Side-chain substitutions in a nanobody modelled against a Rhodoluna pleckstrin homology domain

The starting design is a 115-residue nanobody (VHH) that, in the model, rests its three CDR loops against a bacterial pleckstrin homology domain-containing protein from Rhodoluna. All structures and binding effects described here are computed, and none is measured. Residues are numbered sequentially along each chain, without an antibody numbering scheme.

Target sequence: MAQIELTQTHMLIKLTRGEKIFGLHGDFKIPAALIRGAEVADKDVWKTFGLRLPGTSIPTLLAYGSYLRFGKTGGWTFALWRSNQPAITLTLATSATQRYKRLVISTDNAQALADEINDALVAC

Starting nanobody: EVQLVESGGGLVQAGESLRLSCAASGSSFSPSFWGWYRQPPGKQREGVAAIWLATYIRYAESVKGRFAISKANAKNTVYLQMNSLRPEDTAVYYCKVSHNFTPYWGQGTQVTVSS

Predicted starting complex, target first:
């Protein structure tokens, strides 16, 4: 399962070797300034991912990889999602080196991490 | 276990300044979040200022330009400098710290601003 670490300036999302292979992506290093929101994902969050690009999924059970939604609210989503585990949805700004508007990551710390991020963003 | 000790509150006149301190004590301690909150009389607690991941600093719109948050890493202490105080700033002020995904709250310090 992916490990989420908070460093002095960044959030690191460390993928296992299997997650990198089946999700076709490496680790994420996300500056705090790019994080726009966080929430604990609903069990149905997989229905919102959009068009699946090559990756790995087992319908209703897991989704590993990149997804694209079209339209004004569209954008890239990266998922490391398993239906039997809590997941966090991170809303991000895009940059020259980071294209995803959304990450959906299964993690044991989903609620605690979402609470901390929301405190940091909403405290102002 | 982490313990937070707040200080610096009191009664002041409008236009004056106060500096709040929140010292964290305990064993090995490396917080990812430092924040100040306040609860005005008869109202819900609201965020005032925060430092996240050492470099991300946010302020409530109502205090921008008047309040400044800072920290001294060597002392495990976060500060809130409150300038140009208004009667509307009257509240119990709380510090909050997150360490290893666990939040800790101070007991609060009263700030009263008279006109």
């Amino acid at each position: 399962m992916a490990q989420i670490e908070l460093t002095q300036t960044h959030m690191l999302i460390k993928l296992t070797r299997g997650e990198k292979i089946f999700g076709l992506h490496g680790d994420f290093k996300i500056p705090a300034a790019l994080i726009r929101g966080a929430e604990v994902a609903d069990k149905d969050v997989w229905k919102t991912f959009g068009l699946r690009l090559p990756g790995t999924s087992i319908p209703t059970l897991l989704a590993y990889g990149s997804y694209l939604r079209f339209g004004k609210t569209g954008g890239w989503t990266f998922a490391l999602w398993r239906s039997n585990q809590p997941a966090i949805t991170l809303t991000l700004a895009t940059s020259a080196t980071q294209r995803y508007k959304r990450l959906v990551i299964s993690t044991d710390n989903a609620q605690a991490l979402a609470d901390e991020i929301n405190d940091a963003l909403v405290a102002c | 276990e982490v313990q937070l000790v707040e200080s610096g509150g009191g009664l002041v006149q409008a236009g004056e300044s106060l500096r709040l301190s929140c010292a964290a004590s305990g064993s090995s301690f490396s917080p990812s979040f430092w924040g100040w909150y306040r609860q005005p009389p008869g109202k819900q607690r609201e965020g005032v200022a925060a430092i996240w991941l050492a470099t991300y600093i946010r302020y409530a719109e109502s205090v921008k330009g008047r309040f400044a948050i800072s920290k001294a890493n060597a002392k495990n202490t976060v500060y809130l400098q409150m300038n140009s105080l208004r009667p509307e700033d009257t509240a119990v002020y709380y510090c909050k710290v997150s360490h290893n995904f666990t939040p800790y709250w101070g007991q609060g310090t009263q700030v009263t601003v008279s006109s």

The nanobody lies along the target's C-terminal helix, where its Phe33 and Trp52 pack against target Glu116 and Ala120 and its Lys96 forms a salt bridge with target Asp119. Its CDR2 also reaches the target loop at Gln8, while CDR1 and CDR3 both touch target Leu6 on the adjoining strand. Each mutant is built from, and compared with, the incumbent, meaning the best design so far. Edits always refer to the nanobody.

(1) F33V and L53F alter the ring lying on target Glu116, Asp119 and Ala120 and the leucine touching target Leu6, Thr9, His10 and Ala32. The mutant ranks far worse than the starting design. No reliable complex emerges; valine may cover too little of the helix, or phenylalanine may fit poorly at position 53.

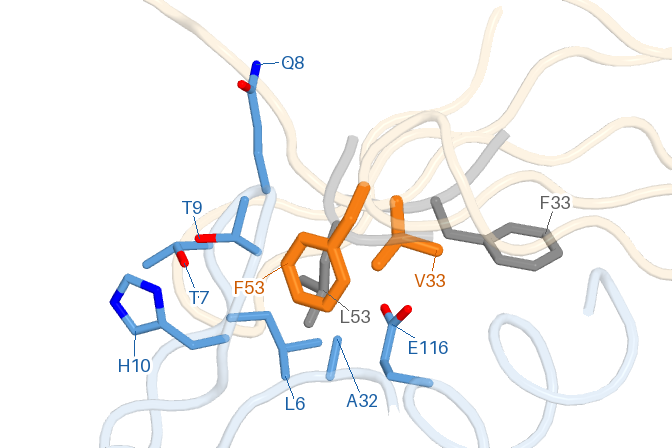
L53F and F33V near target Leu6, Gln8 and Glu116, with old side chains in gray, new ones in orange and target residues in blue. Dashes in these pictures mark polar contacts in a single prediction; the text counts only contacts that most of the models share.

(2) F33H changes the same ring, Y56F removes the hydroxyl from a tyrosine on target Ala32, Ala33 and Leu121, and S98K replaces a serine against target Glu116. Predicted affinity decreases sharply. The binding mode becomes uncertain, and the three edits cannot be separated.

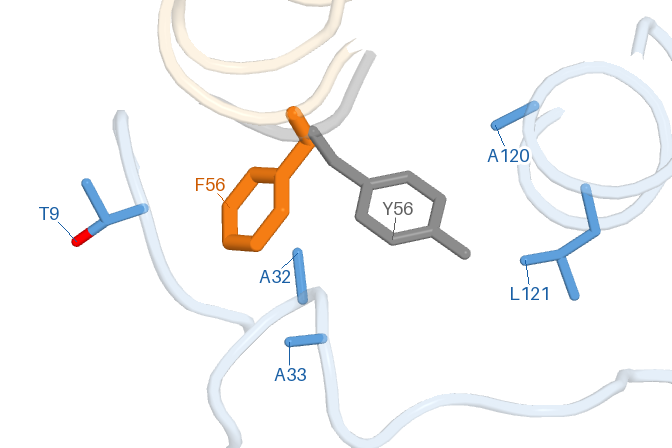
Y56F, laid onto the earlier design's pose, near target Ala32, Ala33 and Leu121.

(3) S32I replaces a hydrogen-bond partner of target Glu116, A54E an alanine whose backbone bonds to target Gln8, and Y56H the ring on target Ala32, Ala33 and Leu121. The combination underperforms badly in silico, without a dependable pose. Isoleucine's lack of a hydroxyl is one possible cause among several.

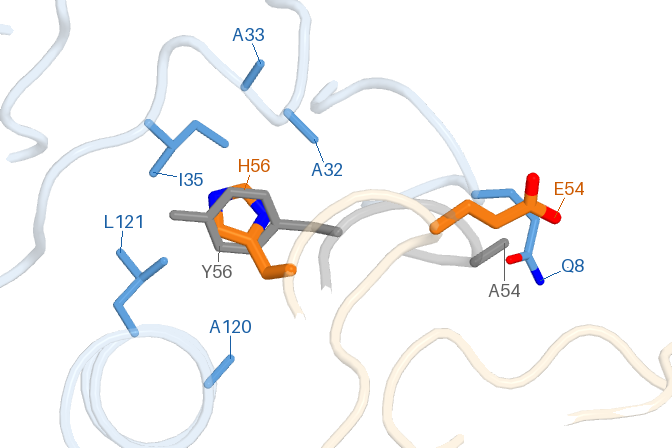
Y56H and A54E near target Gln8, Ala32, Ala33 and Leu121.

(4) F33R alone exchanges the ring on target Glu116, Asp119 and Ala120 for a flexible cation. It is predicted to weaken binding greatly, and the model cannot place the nanobody with confidence. Despite the two acids, this site probably rewards a flat, nonpolar surface more than an opposite charge.

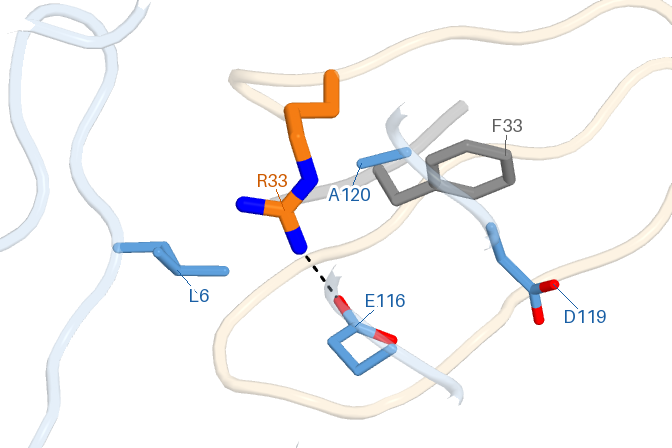
F33R beside target Glu116, Asp119 and Ala120.

(5) L53D introduces a carboxylate where leucine meets target Leu6, Thr9, His10 and Ala32. This mutant ranks much worse and has no well-defined pose. Shielding a charge from water among partly nonpolar neighbours is likely to be costly.

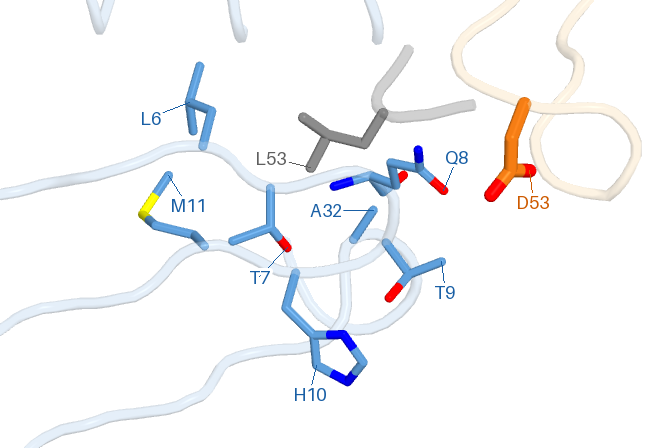
L53D, laid onto the earlier design's pose, near target Leu6, Thr9, His10 and Ala32.

(6) T55Y enlarges a residue touching target Thr9, and R58L replaces an arginine that packs on target Leu121 and Cys124 and hydrogen-bonds to the Leu121 backbone. The pair is predicted to bind far more weakly. No credible arrangement is found, perhaps because leucine cannot supply that bond, although the tyrosine may also interfere.

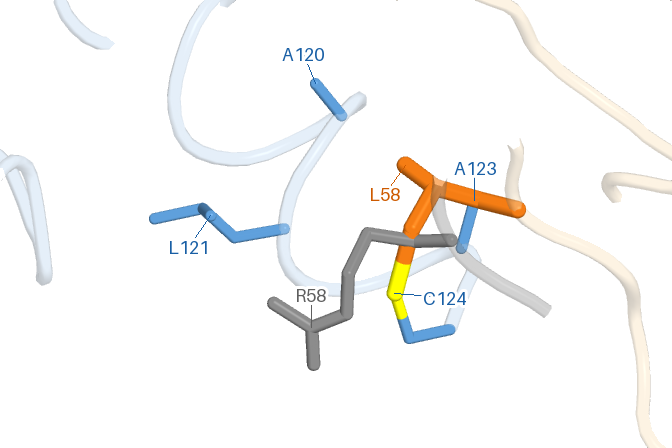
R58L near target Ala120, Leu121 and Cys124.

(7) T55H again changes the threonine on target Thr9, while Y59M replaces a tyrosine that only grazes target Cys124. The ranking is essentially unchanged, and the incumbent stays. Neither new residue holds a steady contact, and the nanobody's Leu53 trades target Thr9 and His10 for Gln8. Both edited positions appear peripheral.

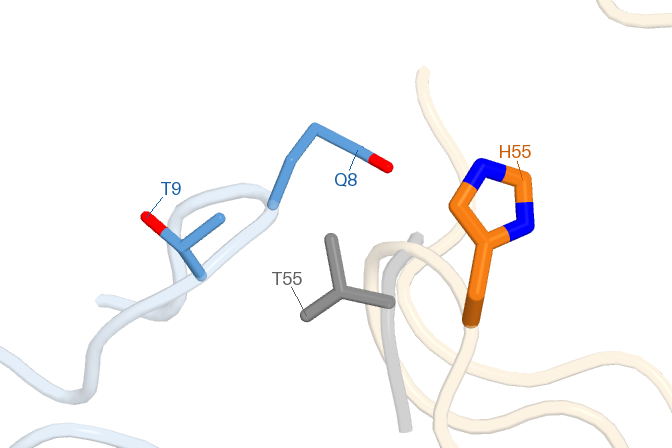
T55H near target Gln8 and Thr9.

(8) R58Y replaces the arginine bonded to the backbone of target Leu121, and S98T adds a methyl group against target Glu116. Predicted affinity decreases steeply, and the pose is unresolved. Loss of the arginine is a shared suspect with mutant 6, but neither isolates it.

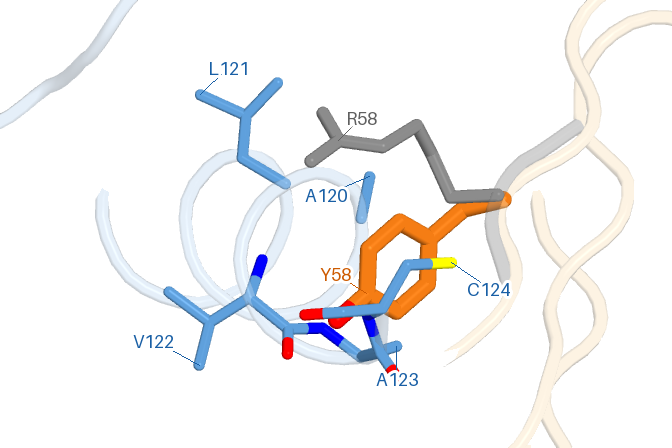
R58Y, laid onto the earlier design's pose, near target Ala120, Leu121 and Cys124.

(9) K96R keeps the positive charge of the lysine paired with target Asp119. The mutant underperforms the incumbent by a wide margin in silico. No trustworthy complex forms, suggesting that charge is insufficient and that the broader guanidinium group suits this salt bridge poorly.

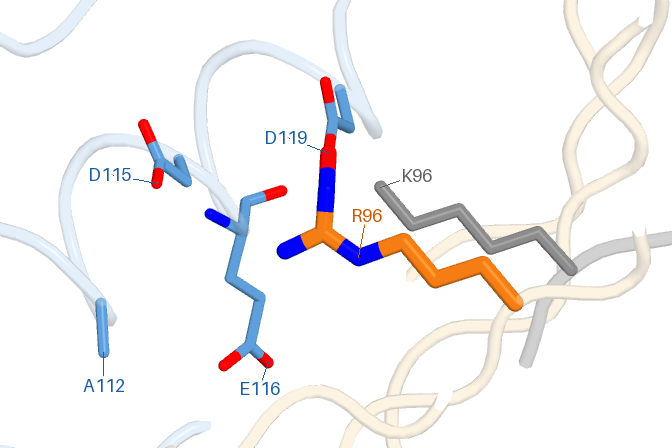
K96R near target Asp115, Glu116 and Asp119.

(10) F33R, again replacing the ring on the target helix, is combined with A54L at the alanine against target Gln8. The result ranks far worse and lacks a convincing pose. Because F33R alone has this effect, little can be learned about the leucine.

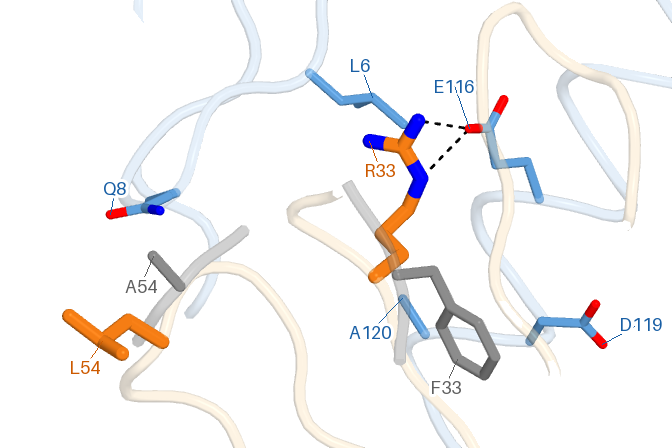
F33R and A54L near target Gln8, Glu116, Asp119 and Ala120.

(11) A50H enlarges an alanine that scarcely reaches target Ala123 and Cys124, and Y56F recurs at the tyrosine on target Ala32, Ala33 and Leu121. The mutant is predicted to bind more tightly and becomes the incumbent. His50 packs on target Ala120 and hydrogen-bonds to the backbones of Asp119 and Ala120, while Phe56 keeps the tyrosine's contacts. Nearby, the nanobody's Trp52 exchanges target Ala32 for Leu6, and its Leu53 shifts from target Thr9 and His10 to Gln8. The histidine's new bonds offer a plausible explanation, though neither edit is tested alone.

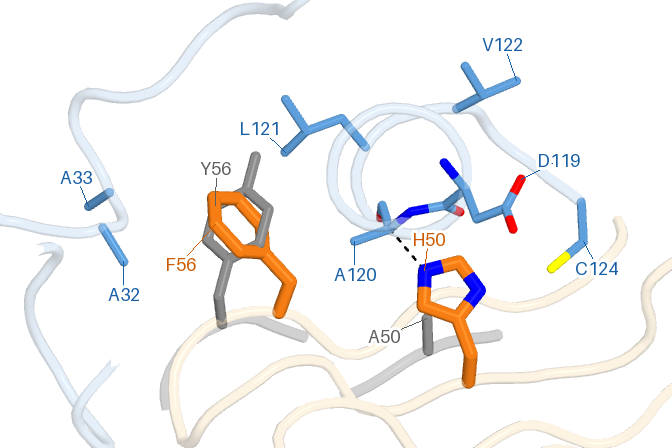
Y56F and A50H near target Ala32, Ala33, Asp119, Ala120 and Leu121.

(12) S32T modifies the serine that touches target Leu6 and bonds to Glu116, H99Y changes a residue without steady target contacts, and F101G removes a ring from target Leu6, Asn109 and Leu113. Together they outperform the incumbent in silico and are carried forward. Thr32 preserves the serine's contacts, Tyr99 makes none of note, and the Gly101 backbone hydrogen-bonds to target Glu116. The nanobody's Ala54 and Arg58 also gain hydrogen bonds, to target Gln8 and to the Ala120 and Leu121 backbones respectively. The loops may be seating more closely, but no single edit can take the credit.

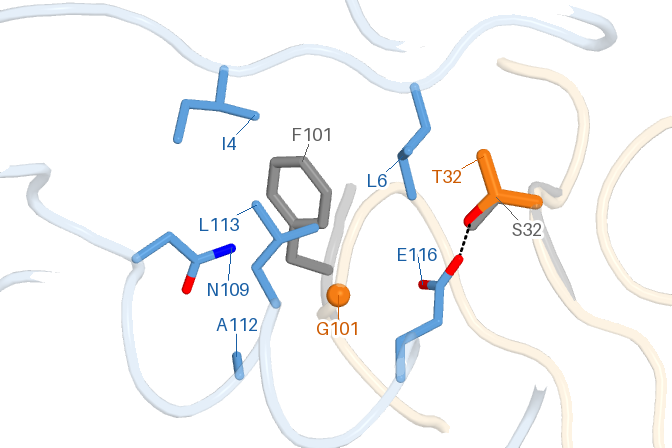
F101G and S32T near target Leu6, Asn109, Leu113 and Glu116.

(13) L53Q places an amide where leucine now packs on target Gln8. It is predicted to weaken binding severely, leaving the pose in doubt. Taken with L53D, this suggests a need for nonpolar character even beside a polar target residue.

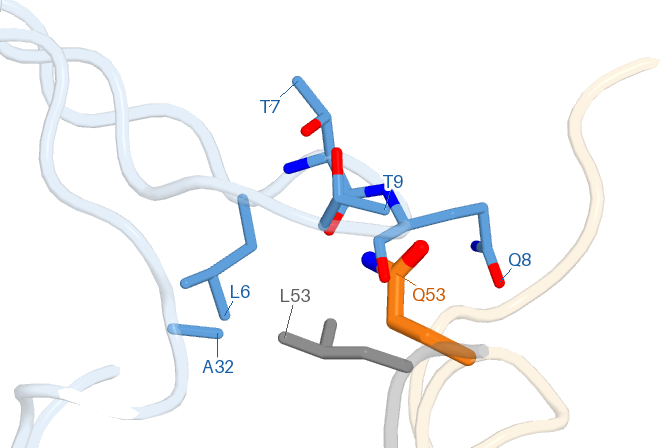
L53Q, laid onto the earlier design's pose, near target Leu6, Gln8 and Thr9.

(14) P31V and L53H alter residues that respectively brush and pack on target Gln8, while W52L replaces the tryptophan that contacts target Leu6, Glu116 and Ala120. The mutant ranks far below the incumbent, with no secure placement. Leucine cannot reproduce the indole's hydrogen bond to target Glu116, but the other edits may contribute as well.

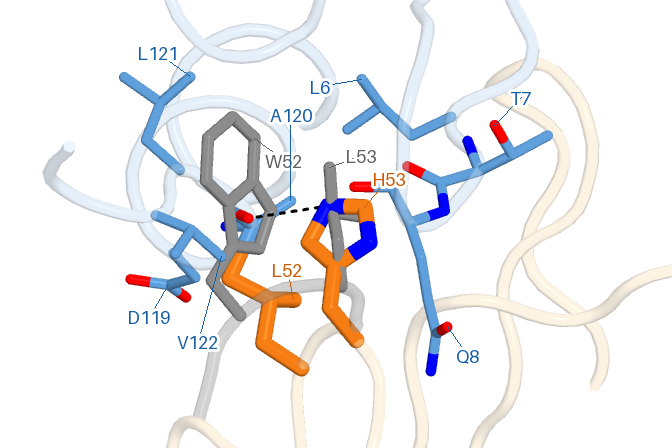
W52L and L53H near target Leu6, Gln8, Ala120 and Leu121.

(15) G101Q adds a side chain to the glycine whose backbone bonds to target Glu116. Predicted affinity decreases substantially. Gln101 packs on target Ala112 and Leu113, but the backbone bond disappears, and the nanobody's Phe33 loses target Glu116 and Asp119. Glycine probably permits a close approach that these new contacts do not repay.

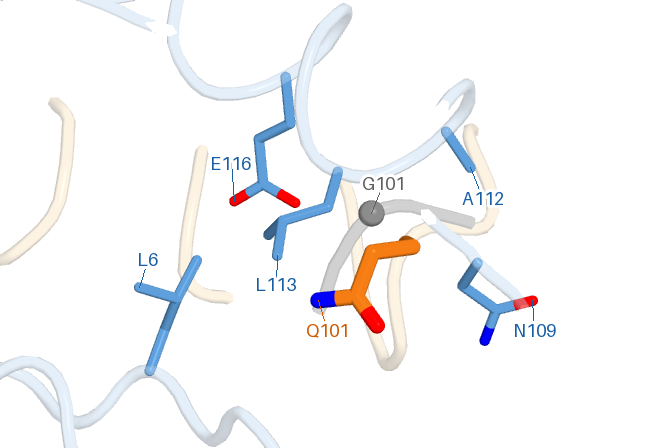
G101Q near target Ala112, Leu113 and Glu116.

(16) T32W and G101L replace two hydrogen-bond partners of target Glu116, and K96R again alters the lysine paired with target Asp119. The mutant underperforms heavily in silico and yields no reliable structure. K96R could suffice, given mutant 9, although the added bulk may also obstruct the interface.

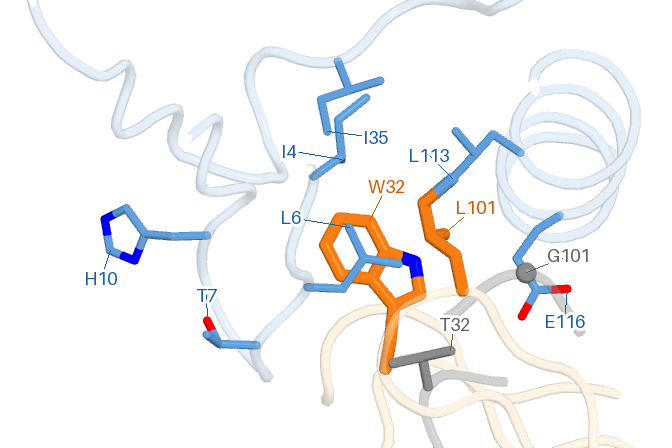
T32W and G101L near target Leu6, Leu113 and Glu116.

(17) F29S replaces a CDR1 phenylalanine that has no steady contact with the target. The mutant ranks better and becomes the incumbent. Ser29 is likewise out of contact, and the nanobody's Asn100 loses a backbone hydrogen bond to target Asn109. The contacts do not explain this gain.

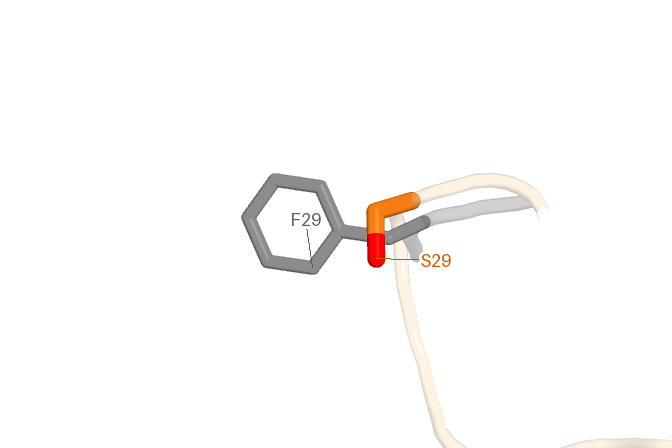
F29S, with no target residue close enough to be drawn.

(18) F33T and W52Y change the two rings on target Glu116 and Ala120, while N100D gives a charge to an asparagine that packs on target Glu5 and Leu6 and bonds to the Leu6 backbone. The mutant is predicted to bind much more weakly, and its pose is indeterminate. Reduced helix coverage and repulsion from target Glu5 are both possible causes.

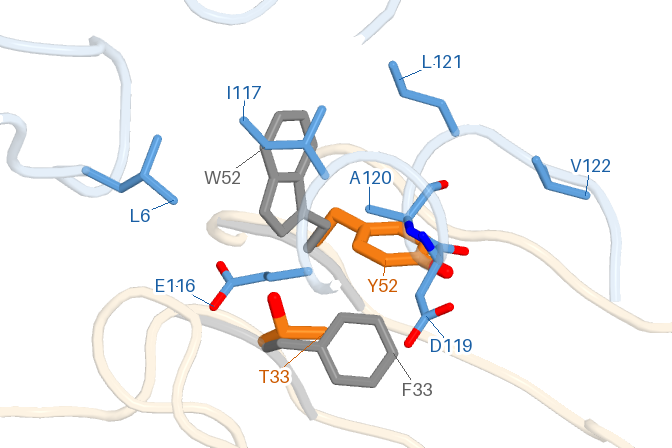
W52Y and F33T, laid onto the earlier design's pose, near target Glu116, Ile117, Ala120 and Leu121.

(19) T32S restores the original serine at the position contacting target Leu6 and Glu116, and S98E replaces a serine that lightly touches that glutamate. The pair ranks far worse, with no dependable complex. Since serine supports binding at position 32 in earlier models, repulsion between the nanobody's Glu98 and target Glu116 is the likelier cause.

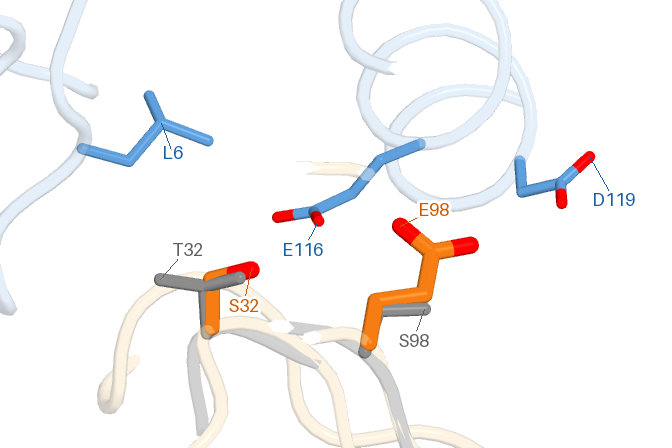
T32S and S98E near target Leu6, Glu116 and Asp119.

The best design overall is mutant 17, which carries F29S, S32T, A50H, Y56F, H99Y and F101G. It ranks far better than the starting design, and its interface is predicted with confidence.

Final nanobody: EVQLVESGGGLVQAGESLRLSCAASGSSSSPTFWGWYRQPPGKQREGVAHIWLATFIRYAESVKGRFAISKANAKNTVYLQMNSLRPEDTAVYYCKVSYNGTPYWGQGTQVTVSS

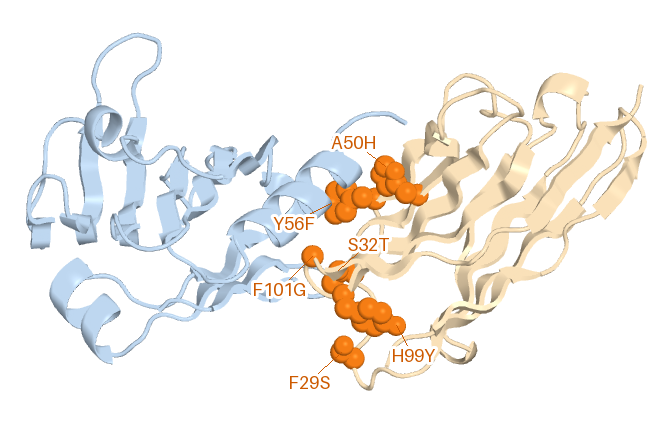
The whole final complex, with the target in pale blue, the nanobody in pale orange and the side chains that differ from the start as orange spheres.

The predictions favor a binder that covers the target's C-terminal helix with aromatic rings and satisfies its polar groups precisely. Phe33 and Trp52 supply the cover, while Thr32, Trp52 and the Gly101 backbone all hydrogen-bond to target Glu116. Lys96 pairs with target Asp119, and His50 and Arg58 bond to the target backbone at the helix end. Beside the helix, the favored design keeps nonpolar Leu53 and small Ala54 against target Gln8, Phe56 on target Ala32 and Ala33, and neutral Asn100 at target Glu5 and Leu6.

Single edits argue against arginine at nanobody positions 33 and 96, aspartate or glutamine at 53, and glutamine in place of Gly101. Combined edits suggest, less firmly, avoiding smaller residues at 33 and 52, loss of Arg58, bulk at 32, and new negative charges facing the target's acidic residues.